# Substitutions in a nanobody against an Erythrobacter STAS/SEC14 protein

The target is a STAS/SEC14 domain-containing protein from Erythrobacter, possibly just one domain of it. The site is a mostly helical surface that mixes hydrophobic, polar and charged side chains.

Target sequence: MNSLTTRHKVSRNVETGEVYFAISGFWKLEEMQAFLRELNEAAAPIVAQRTPIRVSGEMEGFVPQDRQTGEVIRDHLMMSRKYGLQRVAIVTAPVLVKLQYRRLSQGIEVEFFDSRNEAIAWLRRP

Starting nanobody (VHH, 126 residues): QVQLQESGGGLVQAGGSLTLSCAVSGLTFSIFAMGWFRQAPGKEREFVAAISSSGGSTYYTDSVKGRFTISRDNAKNTVFLQMNSLKPEDTAVYYCAAGLLFIGGPRARTVPPAYWGQGTQVTVSS

A model of the two together, with the target as the first chain:
Amino acid sequence: MNSLTTRHKVSRNVETGEVYFAISGFWKLEEMQAFLRELNEAAAPIVAQRTPIRVSGEMEGFVPQDRQTGEVIRDHLMMSRKYGLQRVAIVTAPVLVKLQYRRLSQGIEVEFFDSRNEAIAWLRRP
Amino acid sequence: QVQLQESGGGLVQAGGSLTLSCAVSGLTFSIFAMGWFRQAPGKEREFVAAISSSGGSTYYTDSVKGRFTISRDNAKNTVFLQMNSLKPEDTAVYYCAAGLLFIGGPRARTVPPAYWGQGTQVTVSS
Repeated sequence: MNSLTTRHKVSRNVETGEVYFAISGFWKLEEMQAFLRELNEAAAPIVAQRTPIRVSGEMEGFVPQDRQTGEVIRDHLMMSRKYGLQRVAIVTAPVLVKLQYRRLSQGIEVEFFDSRNEAIAWLRRP
Repeated sequence: QVQLQESGGGLVQAGGSLTLSCAVSGLTFSIFAMGWFRQAPGKEREFVAAISSSGGSTYYTDSVKGRFTISRDNAKNTVFLQMNSLKPEDTAVYYCAAGLLFIGGPRARTVPPAYWGQGTQVTVSS
């Protein structure tokens, strides 16, 4: 049971239009909803600038989520596209998480990396 | 498919009250901000009220402060506008709207909503 504890962090860099998160574990629906609201608040200054939003997510220890939680993630991604979400770089995601995330993020430019430095470099490309 | 459906509009005498409702489907209601806008004949659509995704923050245009109250029920995917002390100048089509963040504010640059309802007519007679 100890590997499935939920943890998260959220931060942003307004000057570069970047939002960062780190998540792990298996999430209850309400926990995921609260996290996604926190992401919205982190993105607020970038959304207000009307400039592209670039996201990096660290997913070490994250596992495939259930169908309802997956649908919430998908809805959030689709709304975020309307507000300028340009790219998502995901770091250290397990294989089954990569498969789930690709299904949820169709139509969004998403790439997977083993290192944060590679992900950030990719996010910042023209 | 995202749908926002307003109801509760109608004809009311000055000084009276109405409650508008907006039912939301096809979208994870609880992670997005909601708002009300209105458009009087021959005028541009204007911001009326907004409520954060959690319901913890509300914003109102000056002409309705103290008379209108926005609220939301995330379990029922519904946002409400309680309108008291109605005046003839409140006559307009009222639109429900959804977005990632607060979609309006009296002094902030507004970010346009991503989704709009069809509108409901409110007519205040003297």

Numbering is sequential along each chain, with no antibody scheme. All structures and binding outcomes here were computed, and none was measured. Each design was made from, and compared with, the best design so far.

## L27->Y

L27->Y, in CDR1, improved predicted binding and was carried forward. Leucine had rested against target M79. Tyrosine instead lay against target L29, Q68, E71 and V72, hydrogen bonding to Q68 and, through its backbone, to Q33. Reaching this partly polar patch apparently outweighed the loss of binder T28's hydrogen bonds to target D75.

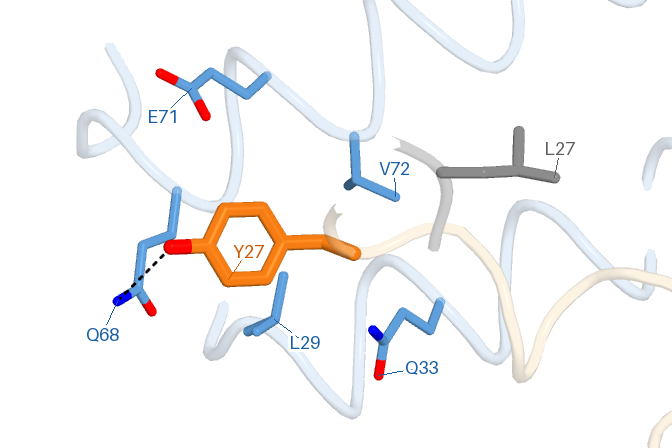
L27->Y with target L29, Q33, Q68, E71 and V72; close-ups show old side chains gray, new ones orange and target residues blue. Only one of the repeated predictions is pictured each time, with dashes for its possible hydrogen bonds; only those that persist from model to model count as bonds in the text.

## A98->L and L100->G

The CDR3 pair A98->L and L100->G gave a poorer predicted binder. Position 98 only grazed the target with either residue. Glycine at 100 kept the backbone hydrogen bond to target Y83 but lost leucine's packing against N40, V47 and Y83, probably leaving that surface uncovered.

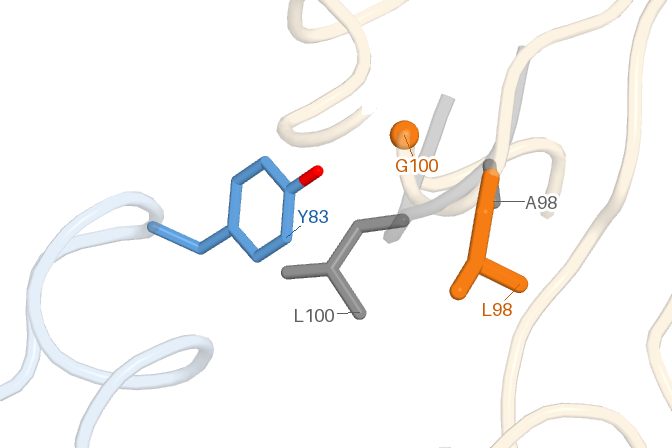
A98->L and L100->G with target Y83.

## S53->D and L101->Y

S53->D in CDR2 with L101->Y in CDR3 sharply reduced predicted binding. Aspartate met target R37, which serine had only brushed. Tyrosine covered target N40, A43, A44, V47 and Y83, where L101 had no steady contact. Binder Y27 lost target V72, but the contacts hardly explain so large a drop.

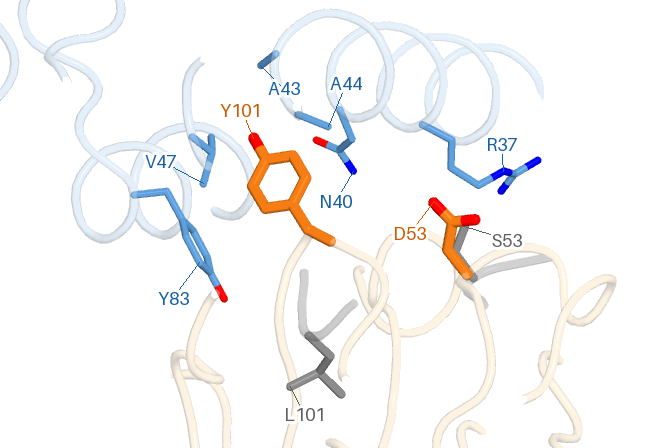
S53->D and L101->Y with target R37, N40, A43, A44, V47 and Y83.

## F32->M and L100->F

Together, F32->M in CDR1 and L100->F in CDR3 were computed to be favorable. Methionine touched target M79, as phenylalanine had. The ring at 100 kept leucine's contacts and added target A43 and A44, whose small side chains plausibly leave room for it. Binder L101 also settled against target N40 and E41. Neither substitution was tested alone, and both joined Y27 in the best design so far.

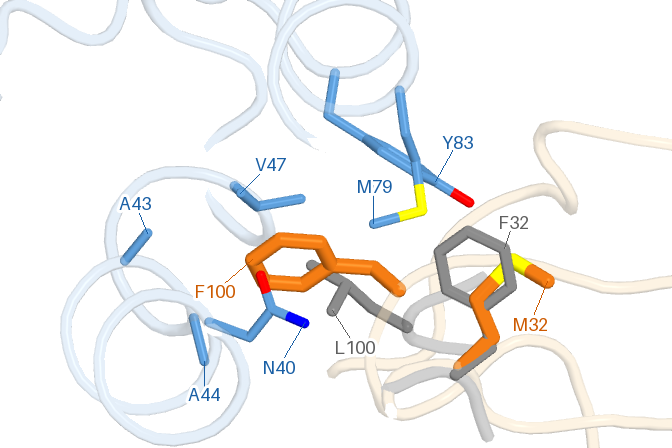
F32->M and L100->F with target N40, A43, A44, V47, M79 and Y83.

## Y27->L and F100->L

Combining Y27->L with F100->L was expected to hurt badly. L27 left the patch around target Q68 for D75 and M79. L100 gave up target A43, A44 and V47 and lay toward H76 and M79. Neither leucine reproduced the ring's contacts, and M32 without these rings was evidently not enough.

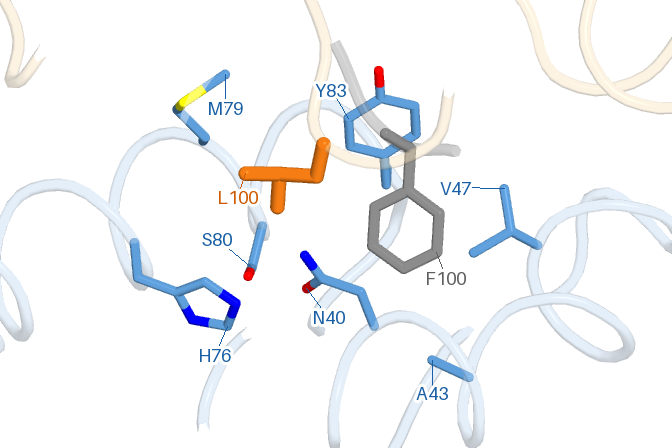
F100->L with target N40, V47, H76, M79 and Y83.

## Y27->F and I31->V

With Y27->F and I31->V, both in CDR1, predicted binding was essentially unchanged, so the pair was not kept. Phenylalanine preserved tyrosine's packing without the hydrogen bond to target Q68, suggesting that the ring matters more than the hydroxyl. Valine lost target R37 and H76 but retained Q33, L36 and the backbone bond to N40.

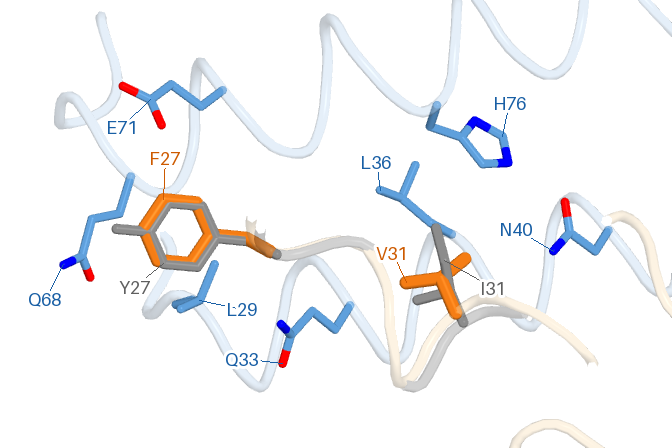
Y27->F and I31->V with target L29, Q33, L36, N40, Q68 and E71.

## Y27->F and P112->V

Pairing Y27->F with P112->V in CDR3 made a much poorer predicted binder. F27 sat as in the previous design. Valine kept proline's backbone bond to target Y83 and added packing there, while binder F100 lost target A43. Since F27 had seemed tolerated, I suspect proline's rigidity helped shape CDR3, though P112->V was not isolated.

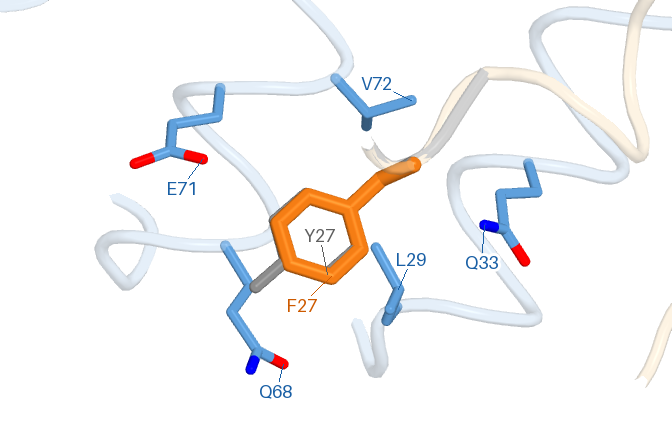
Y27->F with target L29, Q33, Q68, E71 and V72.

## F100->D

F100->D alone was computed to be strongly unfavorable. Aspartate gained a hydrogen bond to target N40 and stayed on Y83, but lost A43, A44 and V47. A short, charged side chain is probably a poor cover for these nonpolar residues, and costly to strip of water.

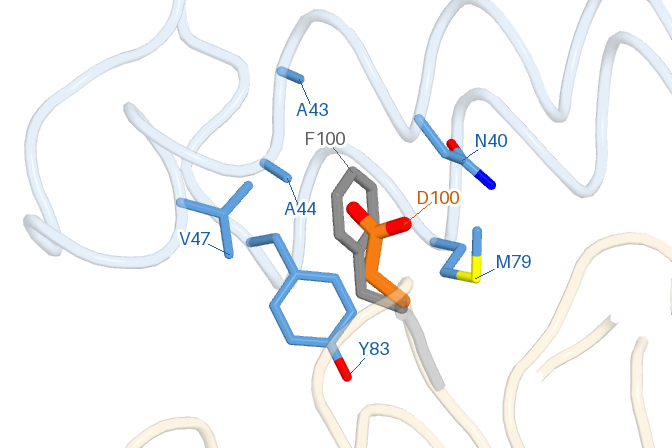
F100->D with target N40, A43, A44, V47, M79 and Y83.

## S30->E and P113->M

After S30->E in CDR1 and P113->M in CDR3, predicted binding fell steeply. Glutamate touched target Q33, formed no salt bridge to R37, and lost serine's backbone bond to that arginine. Position 113 scarcely reached target Y83 either way, but binder F100 lost target A44. Either substitution could have disturbed its loop.

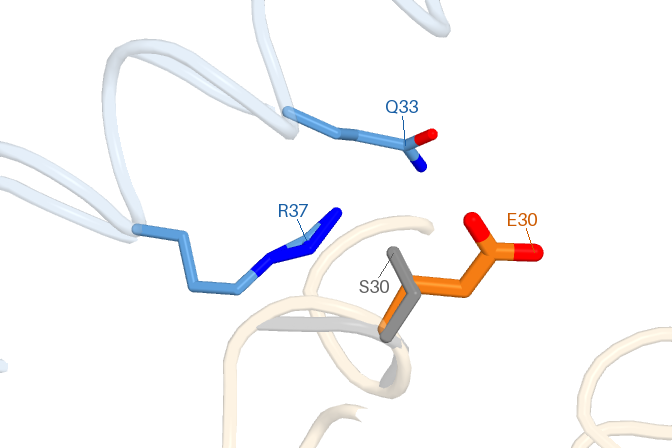
S30->E with target Q33 and R37.

## F100->L and A114->V

The CDR3 substitutions F100->L and A114->V reduced predicted binding. Leucine again lay toward target H76 and M79, leaving A43, A44 and V47, although binder L101 picked up the last two. Valine stayed against target K82 and Y83 but lost alanine's backbone bond to Y83, perhaps because branching crowded it.

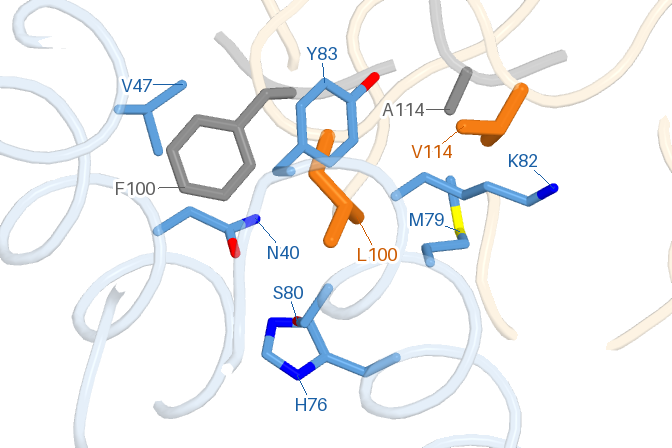
F100->L and A114->V with target N40, V47, H76, M79, K82 and Y83.

## Y115->F

Y115->F, in CDR3, was expected to hurt considerably. Both rings lay against target M79 and K82, and the missing hydroxyl had made no evident bond to the target, so local contacts do not explain this. Binder F100 did shift from target A43 and A44 toward H76, M79 and S80, hinting at an effect on loop position.

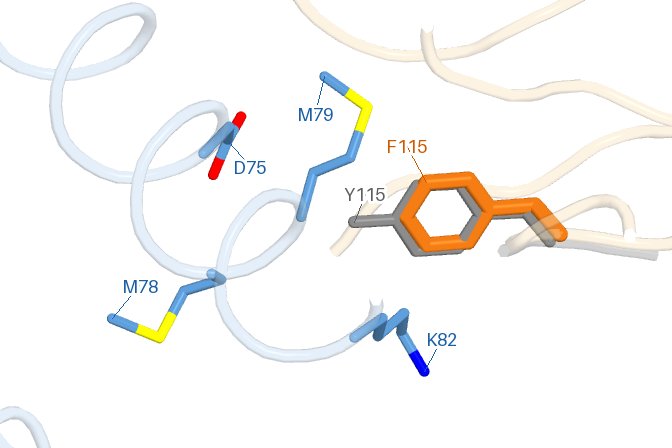
Y115->F with target D75, M78, M79 and K82.

## S30->N and G99->A

Predicted binding with S30->N in CDR1 and G99->A in CDR3 was greatly reduced. Asparagine kept the backbone bond to target R37 and added a hydrogen bond to Q33. Position 99 remained marginal to the interface, but neighboring F100 lost target A43 and A44. Glycine may permit a backbone shape that seats the ring.

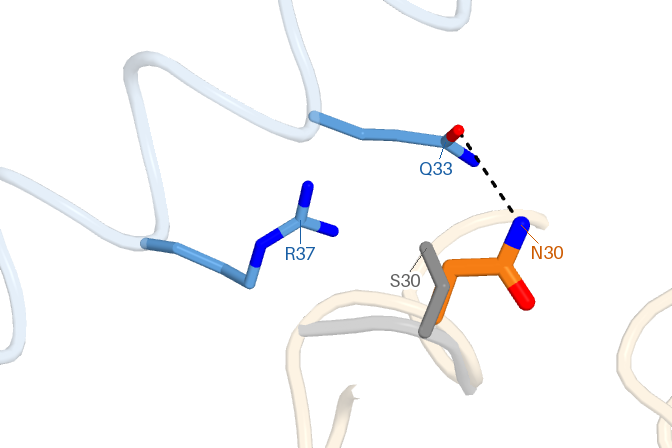
S30->N with target Q33 and R37.

## Y27->L

On its own, Y27->L produced a far poorer predicted binder. Leucine touched only target D75, abandoning L29, Q68, E71, V72 and the hydrogen bonds. Binder F100 also slipped off target A43 and A44, so the ring at 27 may steady the wider interface.

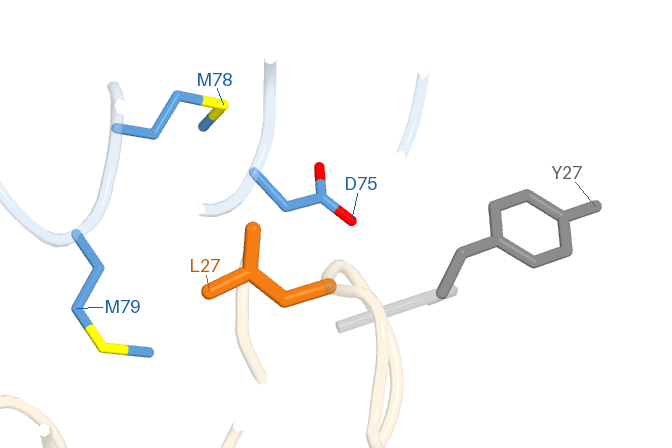
Y27->L with target D75, M78 and M79.

## I31->T and I103->F

I31->T in CDR1 plus I103->F in CDR3 was computed to be unfavorable. Threonine kept target Q33, R37 and the backbone bond to N40 but lost L36 and H76. The tolerated valine had kept L36, so nonpolar contact there may matter. Position 103 went from grazing target Y83 to no stable contact.

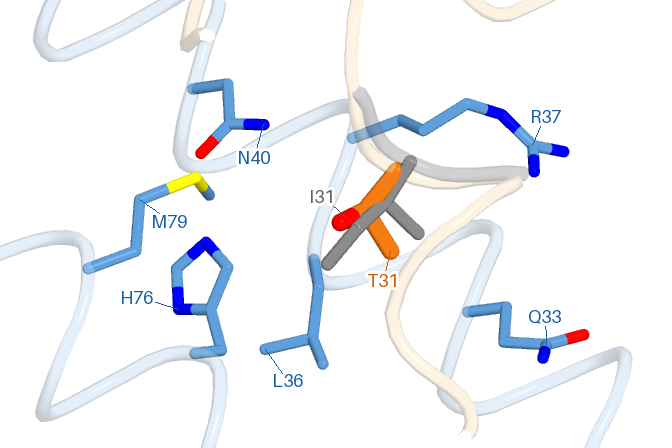
I31->T with target Q33, L36, R37, N40, H76 and M79.

## Y115->W

Y115->W cut predicted binding substantially. Tryptophan still lay against target M79 and K82, while binder M32 lost M79. With both a smaller and a larger ring faring badly, this position seems to need tyrosine's particular fit, for reasons the contacts leave unclear.

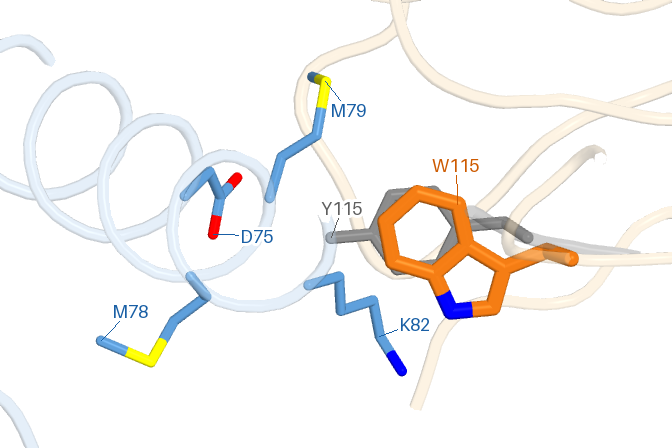
Y115->W with target D75, M78, M79 and K82.

## Y27->L and I31->L

The CDR1 pair Y27->L and I31->L was expected to hurt severely. L27 left the Q68 patch on the target and only skimmed D75, while L31 lost target R37 and the backbone bond to N40. Y27->L alone had already caused a large drop, so the effect of L31 is uncertain.

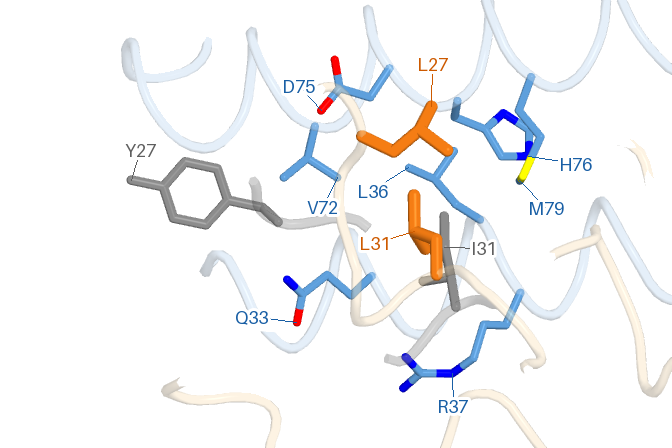
Y27->L and I31->L with target Q33, L36, R37, V72, D75, H76 and M79.

## Y27->H and S30->E

Y27->H with S30->E, both in CDR1, left predicted binding much reduced. Histidine kept target Q68 and V72 but lost L29, E71 and both of tyrosine's hydrogen bonds. Glutamate retained the backbone bond to target R37. The smaller, more polar ring may cover the patch poorly, though E30 could share responsibility.

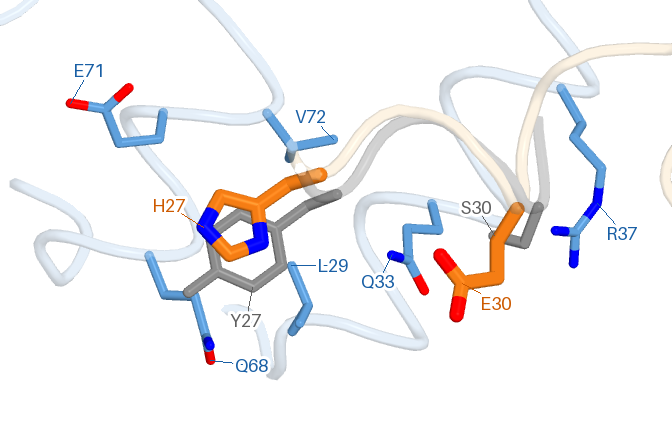
Y27->H and S30->E with target L29, Q33, R37, Q68, E71 and V72.

## What the predictions favor for this target

The best design overall carried L27->Y, F32->M and L100->F. It was a better predicted binder than the start, with a confidently modelled interface.

Final sequence: QVQLQESGGGLVQAGGSLTLSCAVSGYTFSIMAMGWFRQAPGKEREFVAAISSSGGSTYYTDSVKGRFTISRDNAKNTVFLQMNSLKPEDTAVYYCAAGFLFIGGPRARTVPPAYWGQGTQVTVSS

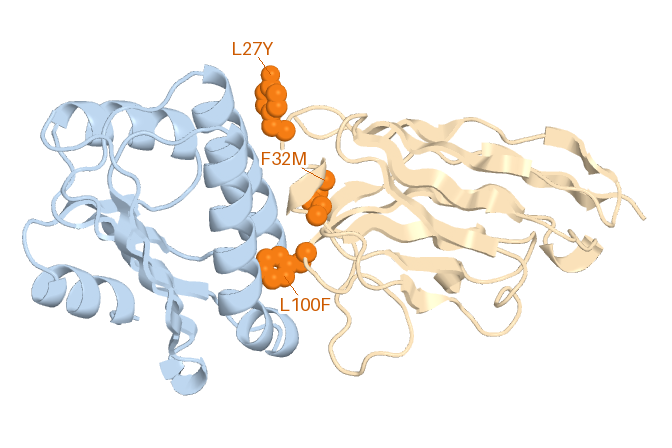
The final complex, with the target pale blue, the binder pale orange and side chains differing from the start as orange spheres.

The predictions favor aromatic rings on two separate patches. Binder position 27 suits tyrosine, or possibly phenylalanine, against target L29, Q68, E71 and V72. Position 100 suits phenylalanine across target N40, A43, A44, V47 and Y83.

Around these, they favor isoleucine or perhaps valine at binder position 31 against target L36, and specifically tyrosine at 115 against target M79 and K82. Binder M32 also met target M79, though its own contribution is unknown. Backbone hydrogen bonds from binder F100, P112 and A114 to target Y83 look worth preserving.

The clearest things to avoid are leucine at 27, aspartate at 100, and phenylalanine or tryptophan at 115. Replacing binder S30, G99, P112 or P113 also looks risky, although each was changed only in pairs. Extra contacts alone did not ensure better predicted binding, and many poorer designs had shifted F100 away from the target's alanines.